Researcher: A lone arginine juts from a helix at this site, amid small nonpolar residues and scattered aspartates. The target is an acyl carrier protein from Actinomycetes.

Its sequence: MDRVYDRLVTLLSDKFEVDPGQIGPDVTLDELALDSLAVVELYVTLQEEWQVPLDDSAAAADLTVTDVARAVTALLDTTGPSTGHEAVQ

The starting antibody Fv: VH: EVQLVQSGAEVKKPGSSVKVSCKASGGSSGWVVFSWVRQAPGQGLEWMGGIFTKVGAPNYAQKFQGRVTITADESTSTAYMELSSLRSEDTAVYYCARFNILRGLPVSWGQGTLVTVSS VL: NFMLTQPHSVSESPGKTVTISCTRSSGSIDYNDVYWYQQRPGSAPTTVIYRHNKRPSGVPDRFSGSIDSSSNSASLTISGLKTEDEADYYCQSSEGVYSPWVFGGGTKLTVL

Co-folded model of the target and the binder:
Amino acid sequence: MDRVYDRLVTLLSDKFEVDPGQIGPDVTLDELALDSLAVVELYVTLQEEWQVPLDDSAAAADLTVTDVARAVTALLDTTGPSTGHEAVQ
Amino acid sequence: EVQLVQSGAEVKKPGSSVKVSCKASGGSSGWVVFSWVRQAPGQGLEWMGGIFTKVGAPNYAQKFQGRVTITADESTSTAYMELSSLRSEDTAVYYCARFNILRGLPVSWGQGTLVTVSS
Amino acid sequence: NFMLTQPHSVSESPGKTVTISCTRSSGSIDYNDVYWYQQRPGSAPTTVIYRHNKRPSGVPDRFSGSIDSSSNSASLTISGLKTEDEADYYCQSSEGVYSPWVFGGGTKLTVL
């Protein structure tokens, strides 16, 4: 039920044409054969889709799919809704 | 292996403030969280707050909101926790802990800093 | 916004196996990583399990962690108990990826 992870899997399979059978939580980006240009494009796509500052300091080929999802989720936690409500998402 | 070294023990009077430092050695990045956890004598671990160094945005436990300030200096790999308006109930060992968000590494713990609040 | 409940104490003989439970009061135990910390008397905590079931370098493989979705709980299992395992053990999870943190109340393990 991790929304970011599930979307990342979909992006990898659809936009980056990664074989869905190769995608898993502990698989690294280089094990998925993403070259440096593809990693940059992935990060730009994630940054735009989630509206988070996922810059190249987070880019490393030895990160797992879970690691990337966790980075996006952590940035979402810090850019969340305005203060003053317990209903902040 | 990251090691966390905290500043030394302090004895404080009620109503004063204390600032504890926590220096990481062995590397750092903007993708770490420093958390502050305290333990009163004979008690369990209590989270006080933390700071995500990537954005410099602290998050505080509601119990400490308004009394605690958590900051970090990335250039020195050091986090700080300042607790104001000290009371005798604040007598505790204060721990820093460091978590690498980007790589999901194990939490590292500092050695602890005893703060004694007495008149 | 949740509590983690641990037994106050457990005891077992050297060489045996003990399991320490950590039950989450609301929300699913599955969604946020569970950590286990060992704290010997007079010492700082150390991490023995991270991300549910992973061991840091240097932690013996007789320490293991698991999750049970049906009971909404995590468990720390220590097999082949040694007297040096006598310590307080805390589980911890979070509401988000990294904060706020919630600790269990701690479990005193006695090795008799």
């Amino acid at each position: 039920m991790d929304r970011v992870y599930d979307r990342l899997v979909t992006l990898l399979s659809d936009k980056f044409e990664v074989d869905p059978g190769q995608i898993g939580p502990d698989v690294t980006l280089d094990e998925l054969a993403l070259d440096s240009l593809a990693v940059v494009e992935l990060y730009v796509t994630l940054q735009e889709e989630w509206q988070v500052p996922l810059d190249d300091s987070a880019a490393a080929a030895d990160l797992t799919v879970t690691d990337v999802a966790r980075a996006v989720t952590a940035l979402l936690d810090t850019t969340g809704p305005s203060t003053g409500h317990e209903a902040v998402q | 292996e990251v090691q966390l070294v905290q500043s030394g023990a302090e004895v404080k009077k009620p109503g004063s403030s204390v600032k504890v430092s926590c220096k990481a050695s062995g590397g750092s990045s903007g993708w770490v969280v420093f958390s502050w956890v305290r333990q009163a004598p004979g008690q369990g671990l209590e989270w006080m707050g933390g700071i995500f160094t990537k954005v410099g945005a602290p998050n505080y436990a509601q119990k400490f909101q308004g009394r605690v300030t958590i900051t970090a200096d990335e250039s020195t790999s050091t986090a700080y926790m300042e607790l104001s308006s000290l009371r005798s109930e604040d007598t505790a060992v204060y721990y820093c802990a460091r978590f690498n968000i980007l790589r999901g590494l194990p939490v590292s713990w500092g050695q602890g800093t005893l703060v004694t609040v007495s008149s | 916004n949740f509590m983690l409940t641990q037994p106050h104490s457990v005891s077992e003989s050297p060489g045996k196996t003990v399991t320490i439970s950590c039950t989450r009061s609301s929300g699913s135990i599955d969604y946020n990583d569970v950590y286990w910390y060992q704290q010997r008397p007079g010492s700082a905590p150390t991490t023995v399990i991270y991300r549910h079931n992973k061991r840091p370098s240097g932690v013996p493989d007789r320490f293991s962690g698991s999750i049970d979705s049906s009971s909404n709980s995590a468990s720390l299992t220590i097999s082949g108990l040694k007297t040096e395992d006598e310590a307080d053990y805390y589980c911890q999870s979070s509401e988000g990826v990294y904060s706020p943190w919630v600790f269990g109340g701690g479990t005193k393990l006695t090795v008799l």

How do they meet?

Modeller: Structures and binding changes alike come from a computer model and its scoring, not from experiments. H: and L: mark the binder's heavy and light chains, each numbered sequentially; unprefixed residues are the target's.

That arginine, Arg70, has a backbone hydrogen bond with H:Ile101. H:Trp31, H:Phe52, L:Val97 and L:Tyr98 cover the helix around Ala71, Ala74, Leu75 and Thr78. H:Leu102 lies against Ala58 and Leu63, while H:Lys54 and H:Arg103 form salt bridges with Asp55 and Asp62, respectively. Each variant is compared with its parent, the best design so far.

Researcher: What does H:G30K + H:R103Y do?

Modeller: Predicted affinity rises, and this becomes the parent. In CDR-H3, H:Tyr103 replaces the salt bridge to Asp62 with a hydrogen bond and packing, and keeps the Leu63 contact. A ring with a polar tip plausibly suits this mixed patch. H:Lys30, like the glycine, has no stable partner, though it may contribute.

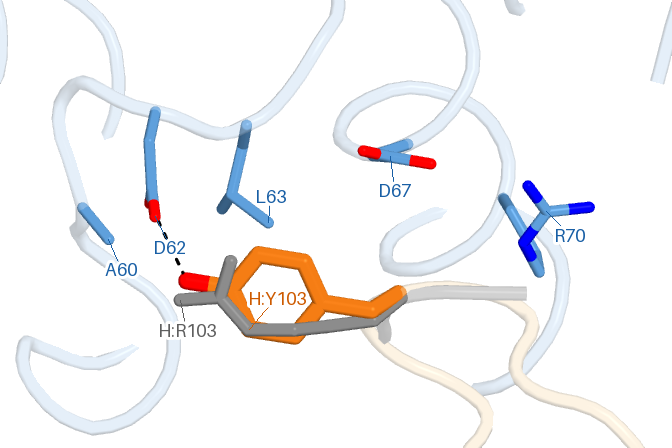
H:R103Y near Asp62 and Leu63, with the old side chain gray, the new one orange and target residues blue. Only one of the repeated predictions is pictured each time, with dashes for its possible hydrogen bonds; the text goes by what most predictions agree on, which may be fewer bonds.

Researcher: And H:F52H + H:L102T?

Modeller: It is far inferior by the score, with no reliable pose. In the parent, H:Phe52 in CDR-H2 covers Ala74 and Leu75, and H:Leu102 meets Ala58 and Leu63. Smaller, more polar replacements probably suit these nonpolar patches poorly.

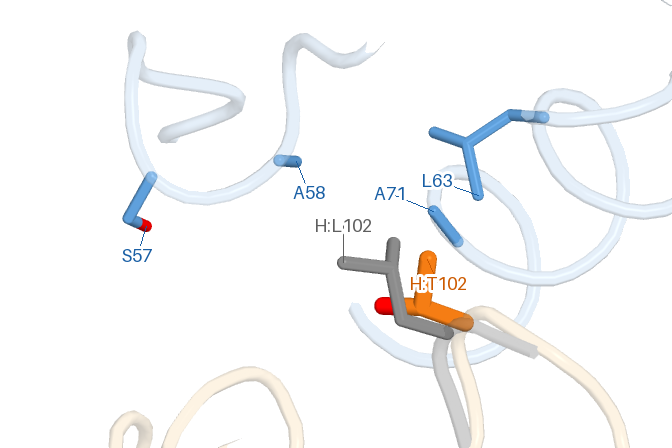
H:L102T overlaid on the parent's pose, near Ala58 and Leu63.

Researcher: How about H:G104D + L:Y98F?

Modeller: This is superior by the score and carries forward. H:Gly104 grazes Arg70, whereas the aspartate grazes Asp67. In CDR-L3, L:Phe98 keeps Thr78, loses Ala74 and gains a backbone hydrogen bond to Asp77. H:Ile101 also moves its packing from Arg70 to Ala71. Neither mutation can be credited alone.

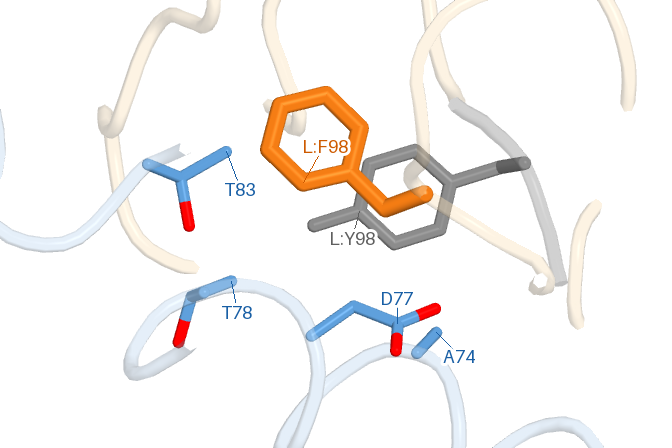
L:Y98F near Asp77 and Thr78, with the old binder overlaid on the new pose.

Researcher: What happens with H:I101L + L:G96T?

Modeller: Predicted affinity falls sharply, and the pose becomes uncertain. The parent's H:Ile101 fits against Ala71 and Ala74, while L:Gly96 skims Asp77. Leucine's different branching may spoil that fit, or threonine may strain the light-chain loop.

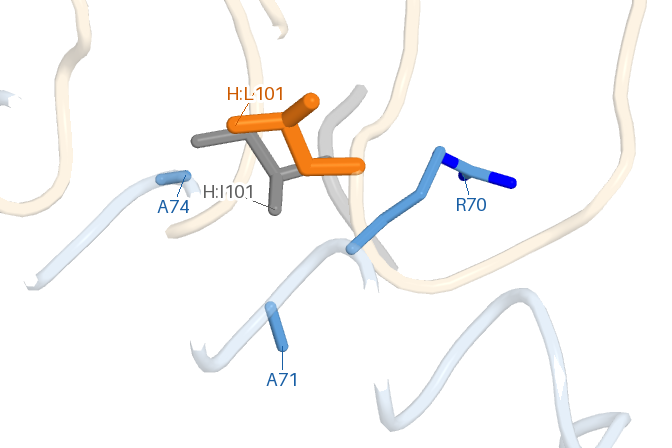
H:I101L beside Arg70, Ala71 and Ala74.

Researcher: And H:V33I + L:V97P?

Modeller: Predicted affinity is about level, so the parent stays. L:Pro97 retains valine's packing against Arg70, Thr73 and Ala74 but loses the backbone hydrogen bond to Asp77, consistent with proline lacking an amide hydrogen. A salt bridge from L:Asp33 to Arg70 also goes. Neither H:Val33 nor its replacement steadily contacts the target.

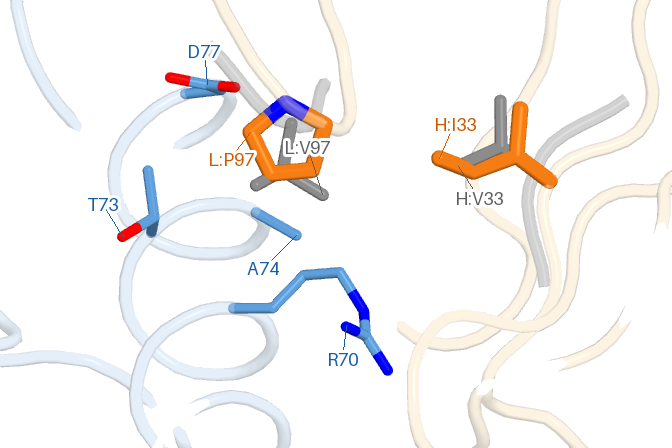
L:V97P and H:V33I, shown with Arg70, Thr73, Ala74 and Asp77.

Researcher: What of H:K54L + H:L102R?

Modeller: By the score it is much inferior, and no dependable pose emerges. Leucine cannot keep H:Lys54's salt bridge to Asp55, and arginine brings a long, charged side chain to the nonpolar Ala58 and Leu63. Either could be costly.

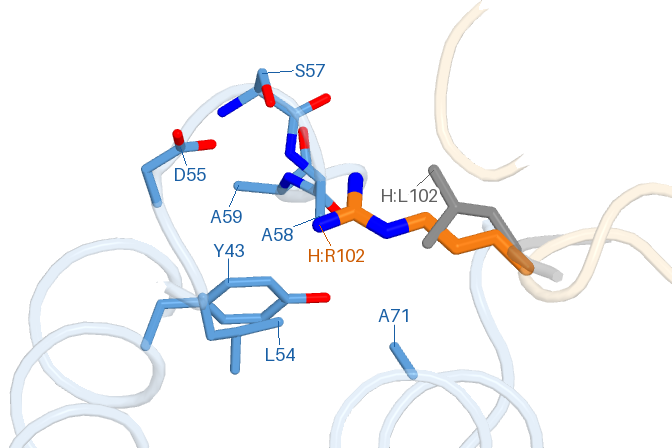
H:L102R overlaid on the parent's pose, near Leu54, Asp55 and Ala58.

Researcher: And the pairing H:I101L + H:L102R?

Modeller: Predicted affinity falls steeply, without a trustworthy pose. These neighbours normally cover Ala71, Ala74, Ala58 and Leu63, so CDR-H3 may need a close nonpolar fit here. Neither mutation appears alone, however.

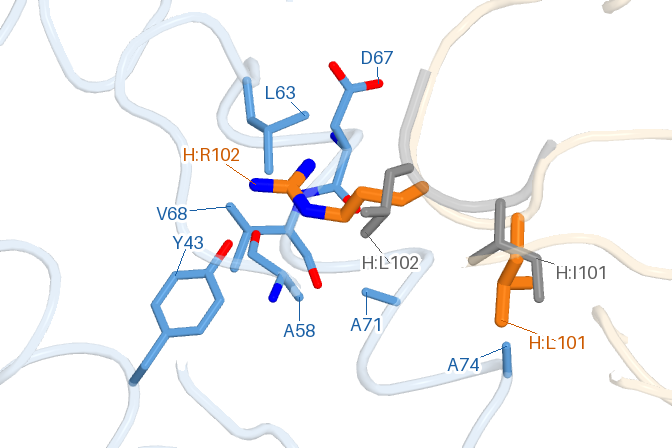
H:I101L and H:L102R overlaid on the parent's pose, near Ala58, Leu63, Ala71 and Ala74.

Researcher: How does H:F52M + L:F98G fare?

Modeller: It is greatly inferior by the score, and its placement is unresolved. Both parent rings rest against Thr78, and H:Phe52 also covers Ala74 and Leu75. Flexible methionine and tiny glycine probably cannot replace those broad surfaces.

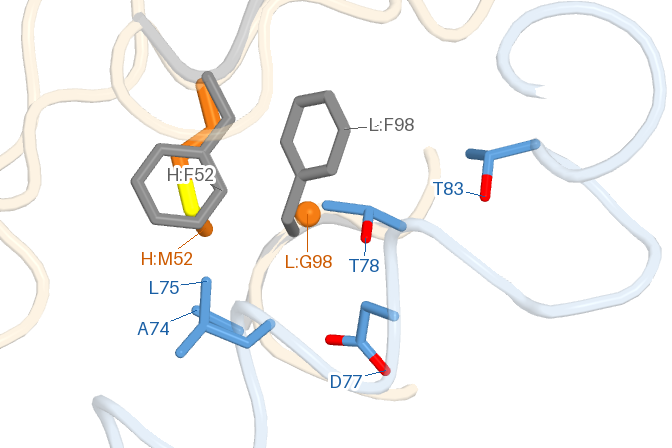
H:F52M and L:F98G overlaid on the parent's pose, near Ala74, Leu75 and Thr78.

Researcher: What about H:V55A + H:Y103R?

Modeller: There is a large fall in predicted affinity. H:Ala55 still reaches Thr78, while H:Arg103 regains the Asp62 salt bridge at the expense of tyrosine's packing there. Contacts from H:Ile101 to Ala71 and L:Asp33 to Arg70 disappear. Charge pairing may be worth less than the ring, though the smaller alanine could share responsibility.

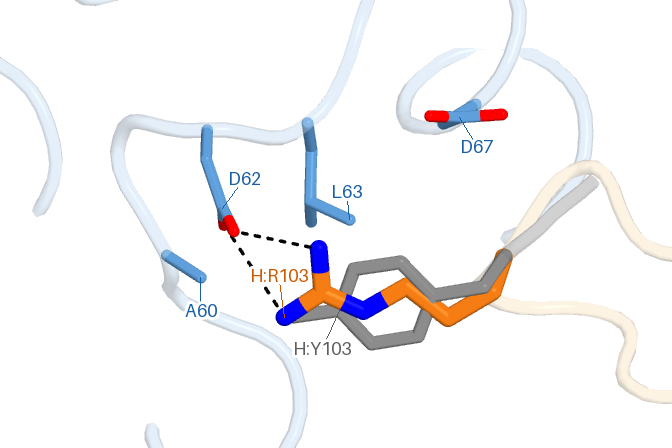
H:Y103R beside Asp62 and Leu63.

Researcher: And L:F98P + L:S99G?

Modeller: It roughly ties by the score, and the parent is kept. The pose shifts: L:Pro98 gives up the Asp77 and Thr78 contacts and just brushes Thr79. L:Gly99, whose predecessor grazes Asp77, makes a backbone hydrogen bond to Thr79, as does L:Val97. These bonds may compensate for the missing ring.

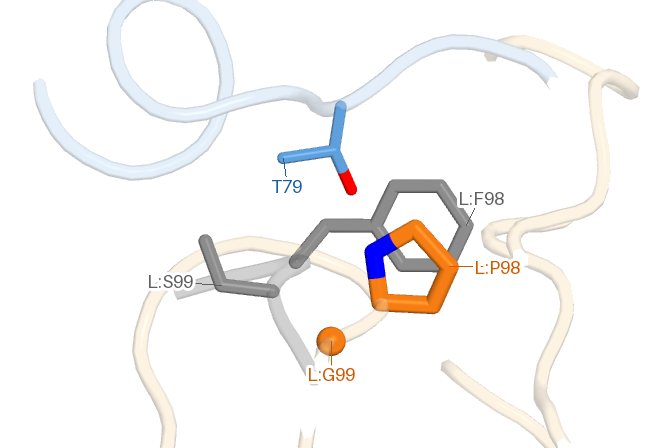
L:F98P and L:S99G near Thr79, with the old binder overlaid on the new pose.

Researcher: What does L:V97F + L:P100T give?

Modeller: Predicted affinity falls a long way. Yet L:Phe97 keeps valine's contacts, and L:Thr100, like the proline, has no lasting partner. Only L:Tyr31's packing against Met1 is lost, so the contacts do not explain the size of the fall.

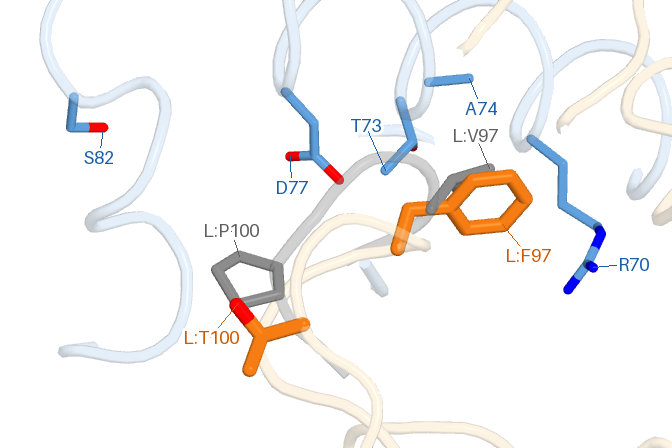
L:V97F and L:P100T, shown with Arg70, Thr73, Ala74 and Asp77.

Researcher: How about H:G56N + L:W101K?

Modeller: Predicted affinity rises, making this the new parent. Neither position, in CDR-H2 and CDR-L3 respectively, holds a stable target contact before or after. Elsewhere, H:Ile101 gains packing against Arg70, and H:Tyr103 a backbone hydrogen bond to Asp67. The effect may be indirect, through loop positioning.

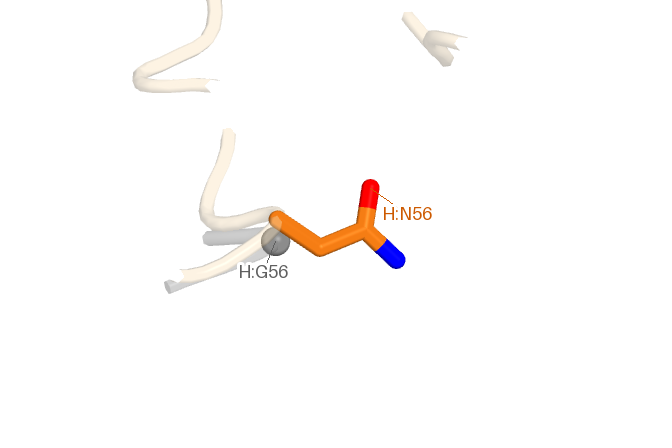
H:G56N, with no target residue close enough to draw.

Researcher: And H:D104G + L:V97P?

Modeller: That variant is inferior by the score. H:Gly104 turns a glancing contact with Asp67 into a backbone hydrogen bond, but L:Pro97 loses the one to Asp77. Heavy-chain packing also thins at Ala71, Arg70 and Leu63. Proline's earlier tolerance points toward H:D104G, though the parent and accompanying mutation differ.

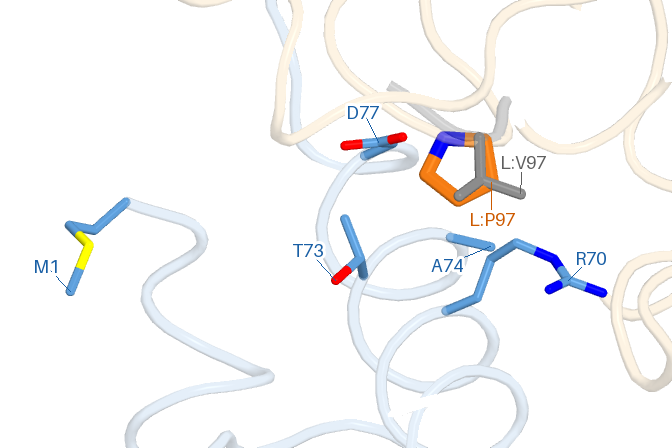
L:V97P beside Arg70, Thr73, Ala74 and Asp77.

Researcher: What follows from H:N59V + L:F98N?

Modeller: Predicted affinity falls heavily. L:Asn98 keeps Thr78 but loses this parent's Ala74 packing and backbone bond to Asp77. H:Val59, like the asparagine it replaces, has no steady partner. CDR-H3 also loses backbone bonds to Arg70, suggesting a disturbance that spreads along the helix.

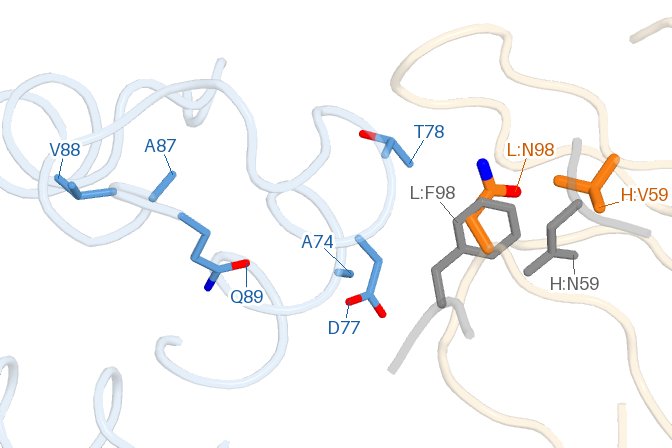
L:F98N and H:N59V, shown with Ala74, Asp77 and Thr78.

Researcher: And H:N59I + H:Y103M?

Modeller: By the score, it is inferior. H:Met103 loses tyrosine's hold on Asp62, Leu63 and Asp67, while H:Ile59 gains only a faint touch on Ser82. The pose shifts and H:Ile101 releases Arg70. This fits an anchoring role for tyrosine without isolating it.

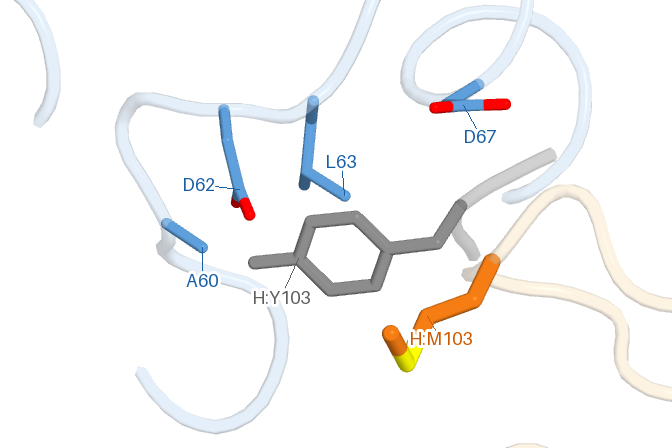
H:Y103M near Asp62, Leu63 and Asp67.

Researcher: What about H:V55T + L:S99Y?

Modeller: Predicted affinity falls substantially. L:Tyr99 presses against Asp77, which serine only skims, and H:Thr55 stays marginal near Leu75 and Thr78. But H:Ile101 loses its Arg70 packing, H:Tyr103 its Asp67 bond and L:Val97 its Thr73 contact. Added bulk at the edge may unseat the centre.

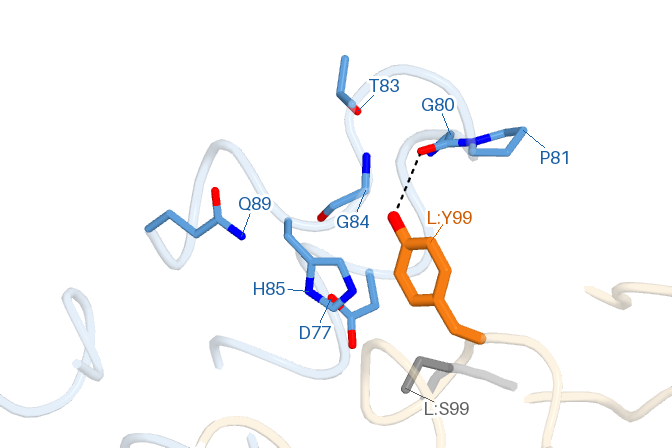
L:S99Y near Asp77, Gly80 and Pro81.

Researcher: Which design is best overall?

Modeller: The one carrying H:G30K + H:G56N + H:R103Y + H:G104D + L:Y98F + L:W101K. It is far superior to the start by the score, with a confidently predicted interface.

Its sequence: VH: EVQLVQSGAEVKKPGSSVKVSCKASGGSSKWVVFSWVRQAPGQGLEWMGGIFTKVNAPNYAQKFQGRVTITADESTSTAYMELSSLRSEDTAVYYCARFNILYDLPVSWGQGTLVTVSS VL: NFMLTQPHSVSESPGKTVTISCTRSSGSIDYNDVYWYQQRPGSAPTTVIYRHNKRPSGVPDRFSGSIDSSSNSASLTISGLKTEDEADYYCQSSEGVFSPKVFGGGTKLTVL

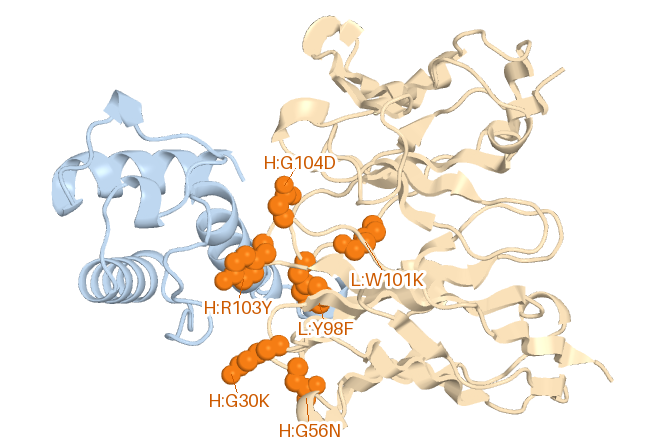
The final complex, with the target pale blue, the binder pale orange and side chains that differ from the start as orange spheres.

Researcher: So what does this target want?

Modeller: The predictions favor close nonpolar cover of the helix and its neighbouring patch: aromatic rings at H:Trp31 and H:Phe52, and branched aliphatic side chains at H:Ile101, H:Leu102 and L:Val97. L:Phe98 suits Ala74 and Thr78, although proline with an adjacent glycine is tolerated in a shifted pose. At Asp62 and Leu63, designs with H:Tyr103 are favored over those with arginine or methionine.

Around that core, the modelled interface holds Arg70 through CDR-H3 backbone bonds and the acidic L:Asp33, and pairs H:Lys54 with Asp55 and L:Lys54 with Asp26.

Because the mutations come in pairs, single-position advice is inference. Still, the predictions favor avoiding polar or charged replacements for H:Leu102, altered branching at H:Ile101, loss of the H:Phe52 phenyl ring, and bulky rings in place of L:Val97 or L:Ser99.